Biochemist: The target is immunity protein 70 of a polymorphic toxin system.

Its sequence is: MAVGFKVKYYWYQVGHGDFLHSFFSTVSYHLEEHGWGSKYPHLLNELYQGKLETKNIEAALEELKDIKERLKEYSPSQVIWDIEDINKRPPWGDNISDEITDLSNYFVTSDGEDFINLLKNALEKGLKTKSEVLIDSI

The starting minibinder is: RIEEIAREFSELYGGNRTRAAQGFQVSFALELQDAPGLSEAEAERRLESVLERFQRFVEREERRRRQ

Folding the sequences together gives this model.
């Protein structure tokens, strides 16, 4: 089962739901001192909860920009698979591409696309089409 | 049959370690983790789908490099 972002009739495929959860777990654990959604509410409390309304897309884009910049400071070994159990590790372990240098480029979608860029494109599509961004599965 | 698919995937990934290939490795690892909860046929279908998509990706990259 694959999850992705849906904007009007456009589909932005991410991959497995646990992968998507790992991205937000990593963001919240490392970048949110005061808990889930305390710094990035539009991405973590709205989009990841299923829907981001159009009025909040610009704020979400600013959140994503900050996330990308901040994640550069973390090595791949610092990825958080599941914030509910920080001792769990990704099932692929340390078997990662040599081209991955930090957590800002660690997340690659099931189709080989940069995850953060895919999310940025979905958000920009929402602005352009004046449509909400949904998480959906296929 | 799953073991054959996994062996083919492992060989392909060993020869293509680009960042984009990482996404296929991630997908394969997660589908393999889910496989015990599925029928053998469904697990094989999902794993084979990841392998086929990765094979097509590698073929496209090889054509691009030759041009």
């Amino acid at each position: 089962m694959a999850v992705g972002f849906k904007v009007k009739y456009y589909w932005y495929q991410v991959g497995h739901g646990d992968f998507l959860h790992s991205f937000f777990s990593t963001v919240s654990y490392h970048l949110e001192e005061h808990g889930w959604g305390s710094k990035y509410p539009h991405l973590l409390n709205e989009l990841y909860q299923g829907k981001l309304e159009t009025k909040n897309i610009e704020a979400a884009l600013e959140e994503l920009k900050d996330i990308k910049e901040r994640l550069k400071e973390y090595s791949p070994s610092q990825v958080i698979w599941d914030i509910e159990d920080i001792n769990k590790r990704p099932p692929w372990g340390d078997n990662i591409s040599d081209e991955i240098t930090d957590l800002s480029n660690y997340f690659v979608t099931s189709d080989g696309e940069d995850f953060i860029n895919l999310l940025k494109n979905a958000l920009e599509k929402g602005l352009k089409t004046k449509s909400e961004v949904l998480i959906d599965s296929i | 049959r799953i073991e054959e698919i996994a062996r083919e995937f492992s060989e392909l990934y060993g020869g293509n370690r680009t960042r984009a290939a990482q996404g296929f490795q991630v997908s394969f690892a997660l589908e393999l983790q889910d496989a015990p909860g599925l029928s053998e046929a469904e697990a094989e279908r999902r794993l084979e789908s990841v392998l086929e998509r990765f094979q097509r990706f590698v073929e496209r990259e090889e054509r691009r490099r030759r041009q």

Structural biologist: Every structure and every verdict on binding here comes from a computed prediction, with nothing measured.

Biochemist: Gly23, in the binder's second helix, just grazes target Val108, Thr109 and Ser110. Is p.Gly23Tyr predicted to be a gain-of-affinity substitution?

Structural biologist: No, it sharply reduces predicted affinity, so the starting design remains the reference. The variant cannot be placed reliably on the target. The helix probably lies too close to that target loop to leave room for a ring.

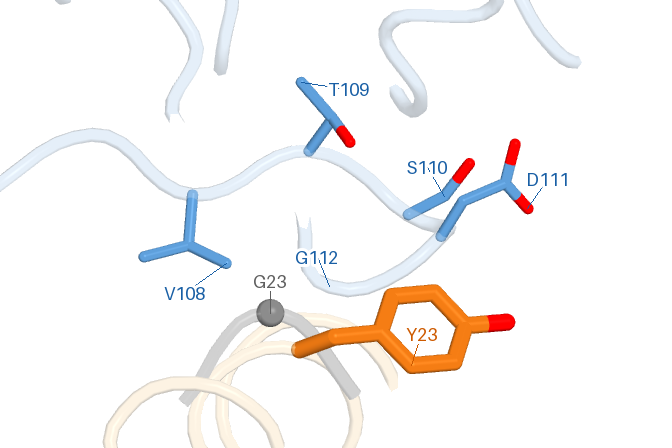
The p.Gly23Tyr edit beside target residues Val108 to Gly112, with the old residue gray, the new one orange and the target's residues blue. Only one of the repeated predictions is pictured each time, with dashes for its possible hydrogen bonds; a bond that most other predictions lack is treated as absent in the text.

Biochemist: Binder Gly14, in the first helix, has no consistent contact with the target. What happens to affinity when p.Gly14Ala is introduced?

Structural biologist: Predicted affinity holds about steady, and the edit is not kept. Alanine finds no consistent partner either. Binder Tyr13 now rests against target Asn95, without evident benefit.

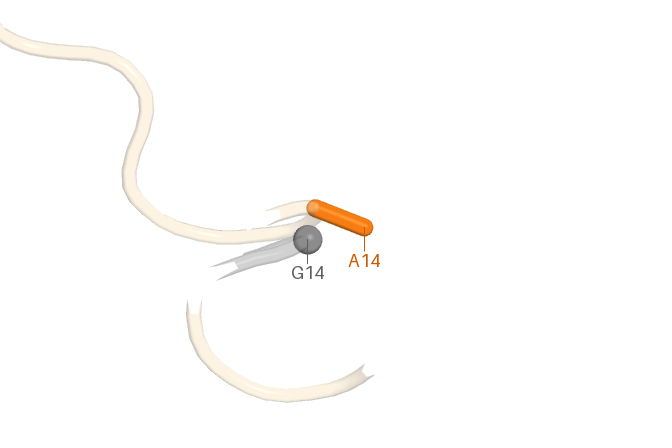
The p.Gly14Ala edit, with no target residue near enough to be drawn.

Biochemist: Binder Ser27, in the second helix, brushes target Ser110, while Arg46, in the third, brushes target Met1. Evaluate p.Ser27Glu + p.Arg46Ile: better binder, worse binder, or equivalent?

Structural biologist: A much worse binder in the prediction, so the reference stands. No dependable bound arrangement emerges. Together the edits add a negative charge and remove a positive one, but this round cannot separate their effects.

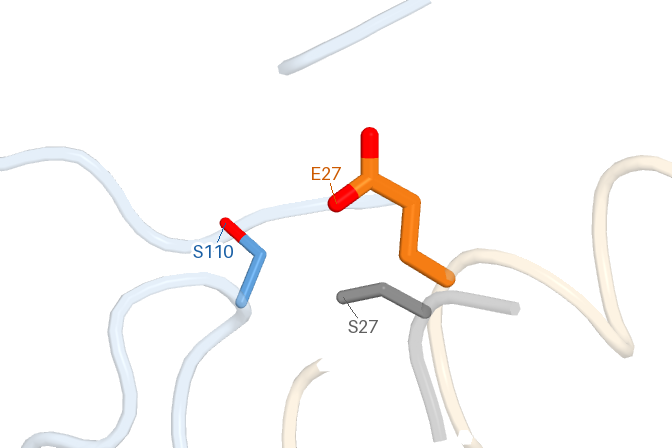
The p.Ser27Glu edit beside target Ser110.

Biochemist: The backbone of binder loop residue Thr18 hydrogen-bonds to target Ser97, and Val26, in the second helix, rests against target Phe19 and Trp92. How does p.Thr18Ala + p.Val26Phe compare with the reference?

Structural biologist: It is predicted to outperform the reference, and both edits carry forward. Binder Ala18 loses the hydrogen bond and only skims target Ser97 and Glu99. Binder Phe26 keeps valine's partners and also reaches target Tyr106. The larger ring plausibly fills this aromatic patch better, though neither edit is tested alone.

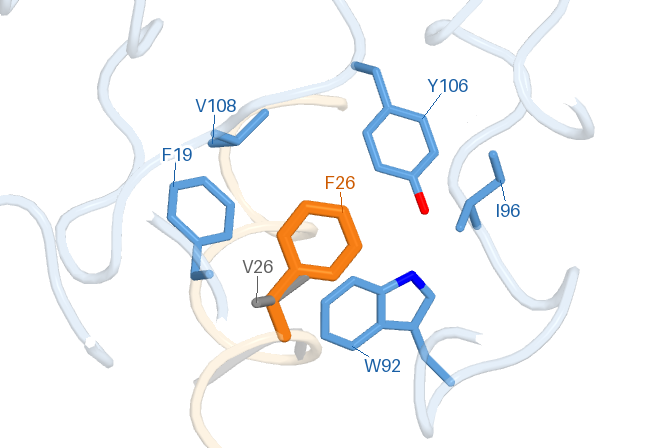
The p.Val26Phe edit among target Phe19, Trp92, Ile96, Tyr106 and Val108.

Biochemist: Binder Arg46 has only that glancing contact with target Met1. Is p.Arg46Met expected to gain affinity?

Structural biologist: No, computed affinity drops steeply, and arginine stays. The complex has no trustworthy geometry, and so faint an original contact does not explain the loss. Arginine may support the binder's fold or its charge balance.

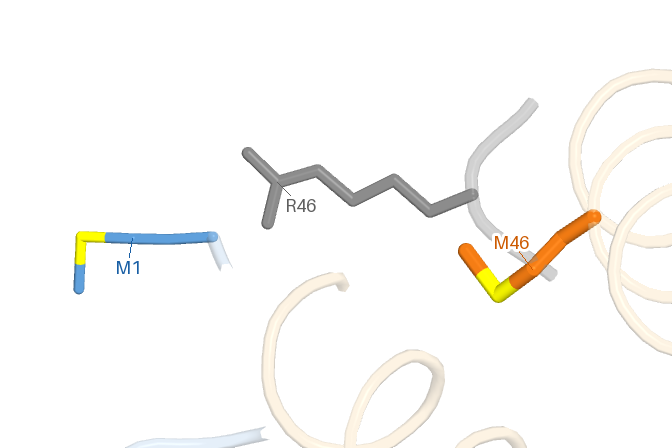
The p.Arg46Met edit beside target Met1.

Biochemist: Binder Tyr13, in the first helix, lightly touches target Asn95, Ile96 and Ser97. Binder loop residue Arg17 hydrogen-bonds to that same Asn95, to the Ile96 backbone and, through its own backbone, to Ser97. What happens to affinity with p.Tyr13Phe + p.Arg17Met?

Structural biologist: Modelled affinity falls a long way, and neither edit is kept. Phe13 only grazes target Asn95, while Met17 retains just the backbone bond. Binder Phe26 also loses target Tyr106, although binder Ser27 settles against target Ser110. Methionine cannot replace arginine's side-chain hydrogen bonds, which is a likely cost, but the missing tyrosine hydroxyl could contribute.

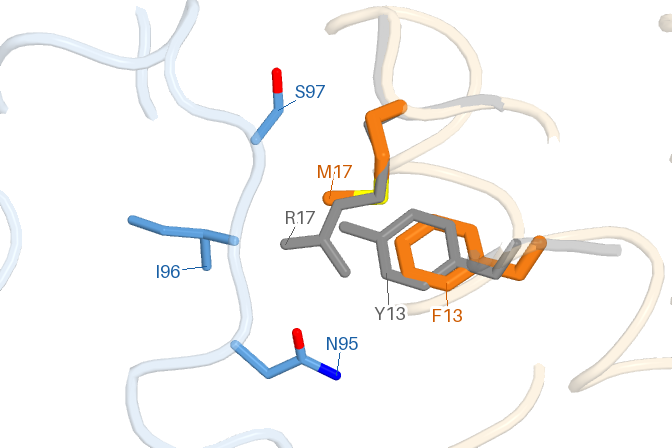
The p.Tyr13Phe + p.Arg17Met edits beside target Asn95, Ile96 and Ser97.

Biochemist: That leaves binder Tyr13 skimming target Asn95, Ile96 and Ser97. Evaluate p.Tyr13Trp: better, worse, or equivalent?

Structural biologist: A better binder by prediction, and it becomes the reference. Trp13 hydrogen-bonds to target Asn95 and lies against Ile96 and Ser97, while binder Phe26 picks up target Val108. The indole offers a broader surface and an NH donor, which probably help it engage a loop that tyrosine hardly reaches.

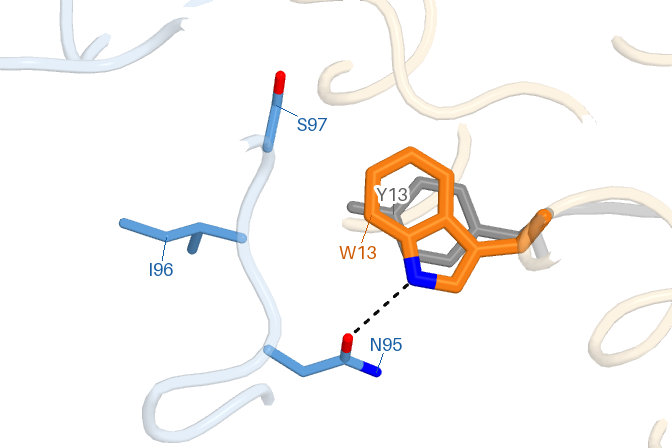
The p.Tyr13Trp edit beside target Asn95, Ile96 and Ser97.

Biochemist: Binder Gln33, late in the second helix, leans on target Pro91. Is p.Gln33Arg a gain-of-affinity edit in the model?

Structural biologist: No, it greatly reduces predicted affinity, so glutamine stays. Arg33 forms a hydrogen bond to target His16 and a salt bridge with target Asp18, and binder Phe24, Phe26 and Ser27 gain packing. However, the Pro91 contact goes, and binder Trp13 loses its hold on the target loop. The new pairing may shift the binder at the expense of other contacts.

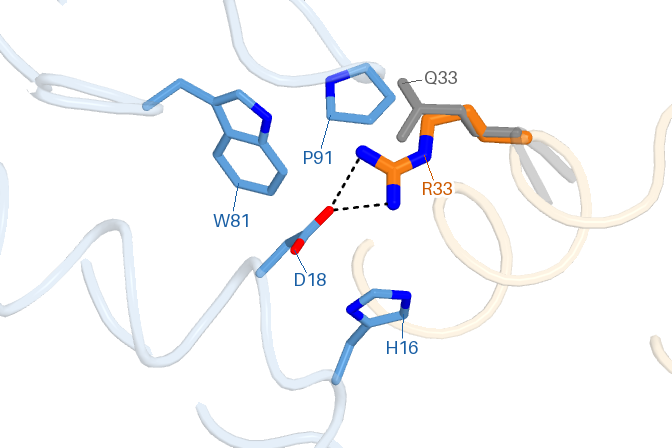
The p.Gln33Arg edit among target His16, Asp18, Trp81 and Pro91.

Biochemist: Binder Phe24, in the second helix, lies against target Asp111. What happens to affinity when p.Phe24Leu is introduced?

Structural biologist: Predicted affinity falls heavily, and the reference is unchanged. There is no reliable placement from which to read contacts. Leucine is still hydrophobic, so I infer that the flat shape or reach of the ring matters here.

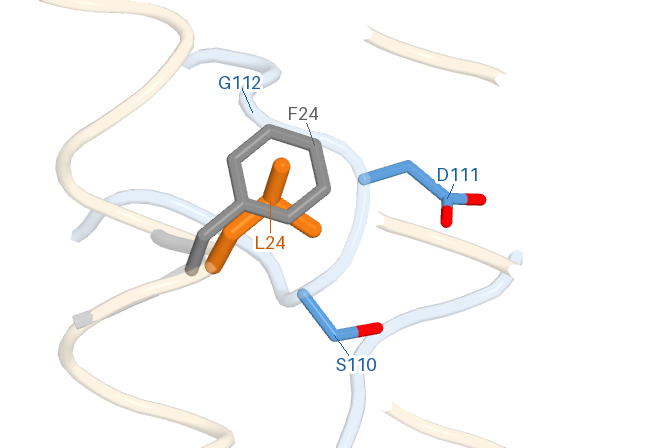
The p.Phe24Leu edit beside target Ser110, Asp111 and Gly112.

Biochemist: Binder Ala20, early in the second helix, sits against target Gly112. Is p.Ala20Tyr better, worse, or equivalent?

Structural biologist: A worse binder as modelled, so alanine stays. Tyr20 makes only glancing contact with target Val108 and Gly112, though binder Gln22 gains packing against that valine. A methyl group seems to suit this close approach better than a bulky ring.

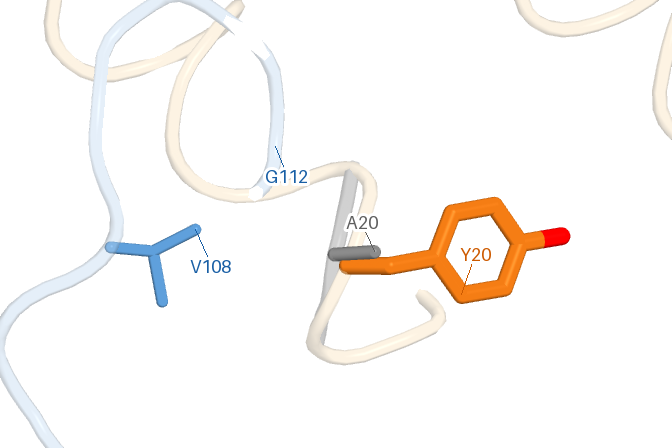
The p.Ala20Tyr edit beside target Val108 and Gly112.

Biochemist: Next door, binder Arg19 forms a salt bridge with target Asp114 and lies along Ile100, Asn105 and Val108. It hydrogen-bonds to the target's Asn105 backbone, and its own backbone bonds to target Ser97 and Glu99. I would like to know how p.Arg19Tyr compares with the reference.

Structural biologist: It falls far short in predicted affinity and is dropped. Tyr19 keeps much of the packing and the Asn105 bond, but the salt bridge becomes an ordinary hydrogen bond and the bonds to Ser97 and Glu99 disappear. Binder Trp13 also loses its contacts, while Phe26 gains target Ile96. This acidic site appears to need arginine's positive charge and flexible length.

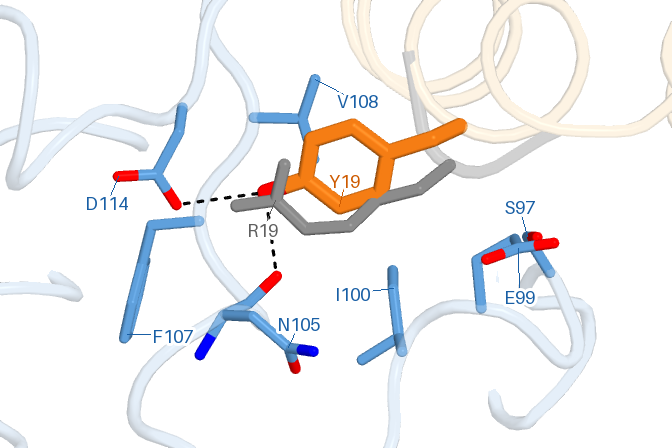
The p.Arg19Tyr edit among target Ser97, Glu99, Ile100, Asn105, Val108 and Asp114.

Biochemist: Binder Gln22, in the second helix, hydrogen-bonds to the target backbone at Asn95 and Ser97 and touches Ile96 and Ile100. Binder Phe24 still meets target Asp111. Does p.Gln22Val + p.Phe24Gly gain affinity in the prediction?

Structural biologist: No, computed affinity is far lower, and both edits are discarded. Val22 contacts target Ile96, Ile100 and Val108 without the hydrogen bonds, and Gly24 merely brushes target Ser110. Binder Arg17 and Arg53 lose bonds to the target backbone, and Trp13 loses target Ser97. Removing either the amide or the ring could be responsible.

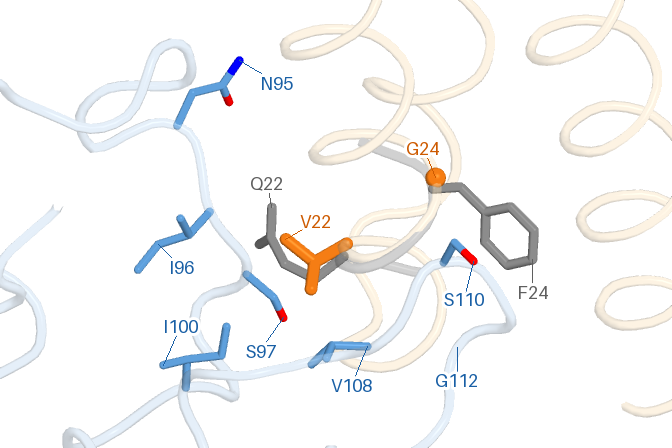
The p.Gln22Val + p.Phe24Gly edits among target Asn95, Ile96, Ser97, Ile100, Val108, Ser110 and Gly112.

Biochemist: Binder Gly23 still just grazes target Val108, Thr109 and Ser110. What happens to affinity with p.Gly23Phe?

Structural biologist: Predicted affinity plunges, and glycine stays. As with tyrosine, no convincing complex emerges. That points to the bulk of the ring as the problem, with or without a hydroxyl.

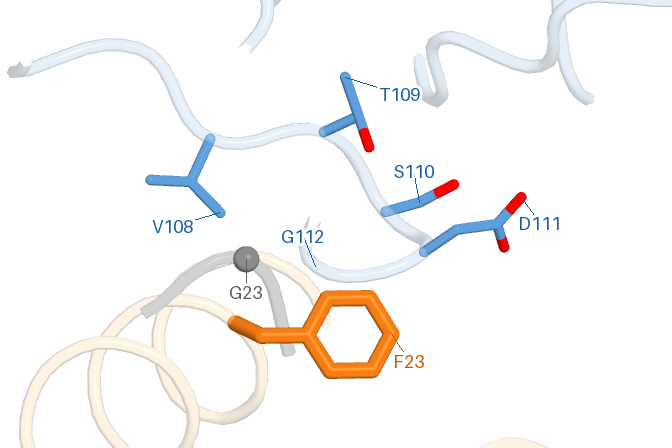
The p.Gly23Phe edit beside target residues Val108 to Gly112.

Biochemist: Binder Ser27 skims target Ser110, and Asp34, at the far end of the second helix, hydrogen-bonds to target His16. Evaluate p.Ser27Glu + p.Asp34Glu: better, worse, or equivalent?

Structural biologist: A worse binder by prediction, so the reference holds. Glu27 rests against target Ser110. Glu34 keeps the histidine bond but brings its negative charge near target Asp18. Repulsion is a reasonable suspect, although both variants carrying Glu27 fare poorly, so that edit is not cleared.

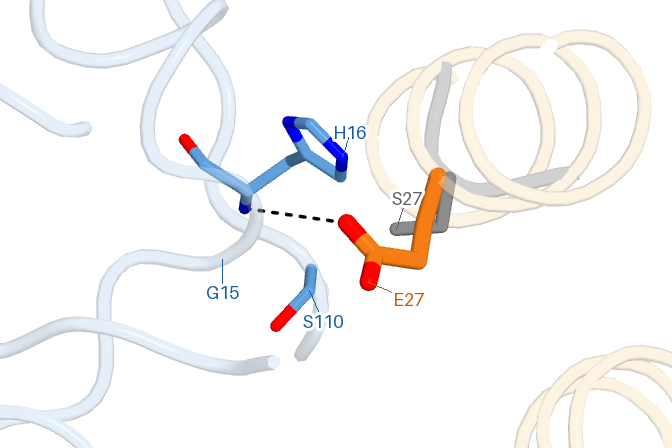
The p.Ser27Glu edit, with target Gly15, His16 and Ser110 drawn.

Biochemist: Binder Ala20 remains against target Gly112. How does p.Ala20Phe compare with the reference?

Structural biologist: It falls short in modelled affinity and is not kept. Phe20 touches target Gly112 and Asp114, and binder Gln22 gains target Val108, but binder Arg19 loses its packing against Val108 and Asp114. With tyrosine also unfavorable, a ring seems hard to accommodate here, and this one may crowd the arginine.

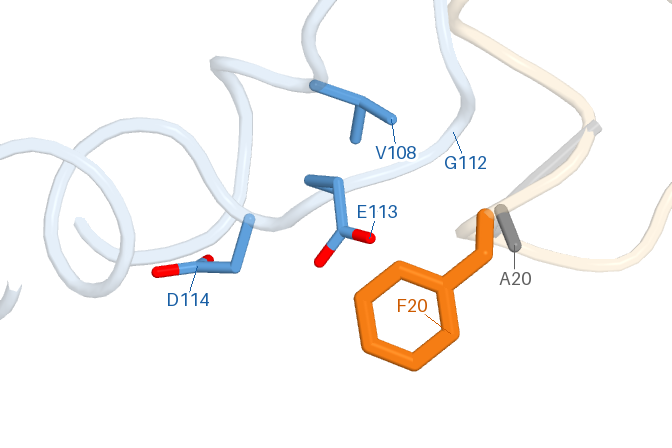
The p.Ala20Phe edit beside target Val108, Gly112, Glu113 and Asp114.

Biochemist: The ring of binder Phe24 rests on target Asp111. Is p.Phe24Tyr predicted to be a gain-of-affinity substitution?

Structural biologist: Yes, predicted affinity improves, and this becomes the reference. Tyr24 keeps the packing and adds a hydrogen bond to the backbone of target Asp111, while binder Ser27 settles against target Ser110. Binder Trp13 loses its bond to target Asn95 and its packing with Ser97, and Phe26 loses target Val108. Keeping the ring while adding a hydroxyl apparently outweighs those losses.

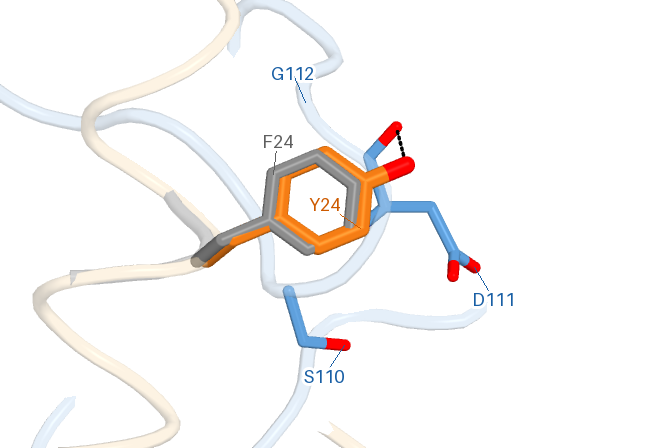
The p.Phe24Tyr edit beside target Ser110, Asp111 and Gly112.

Biochemist: Which design is best overall?

Structural biologist: The one carrying p.Tyr13Trp + p.Thr18Ala + p.Phe24Tyr + p.Val26Phe. It is predicted to bind far better than the start, with a confidently modelled interface.

Its sequence is: RIEEIAREFSELWGGNRARAAQGYQFSFALELQDAPGLSEAEAERRLESVLERFQRFVEREERRRRQ

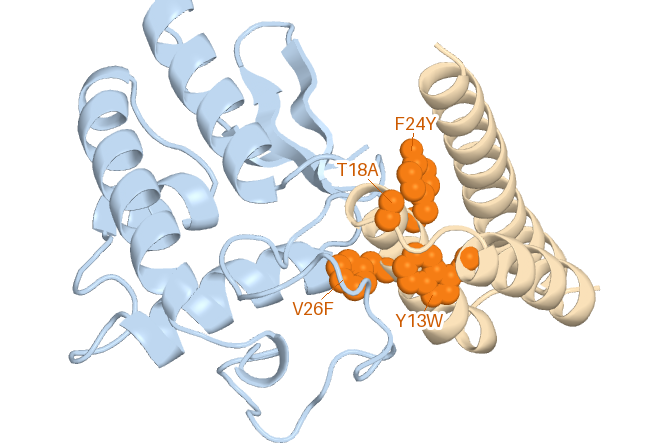
The whole final complex, with the target pale blue, the binder pale orange and the side chains that differ from the start as orange spheres.

Biochemist: What does this target want from a binder?

Structural biologist: The predictions favor a helix laid across the target's loops and anchored by polar side chains. Binder Arg17 and Gln22 hydrogen-bond to the target stretch from Asn95 to Ser97, and binder Asp34 to target His16. Binder Arg19 and Arg53 pair with target Asp114 and Asp111, respectively. Binder Ala29, Leu30 and Gln33 cover the surface around target Pro91, although Ala29, Leu30 and Arg53 are never varied.

They also favor aromatic rings at particular binder positions: tyrosine at 24 for packing plus a hydrogen bond, and probably phenylalanine at 26 against target Phe19, Trp92 and Tyr106. Tryptophan is favored at 13, though its contacts do not persist in the final model.

They argue against rings at binder Gly23 and Ala20, where small residues do better, and against tyrosine at 19, leucine at 24 and possibly a longer acid at 34. Contacts alone can mislead, too: arginine at 33 is disfavored despite a new salt bridge, while Arg46 is worth keeping though it hardly meets the target.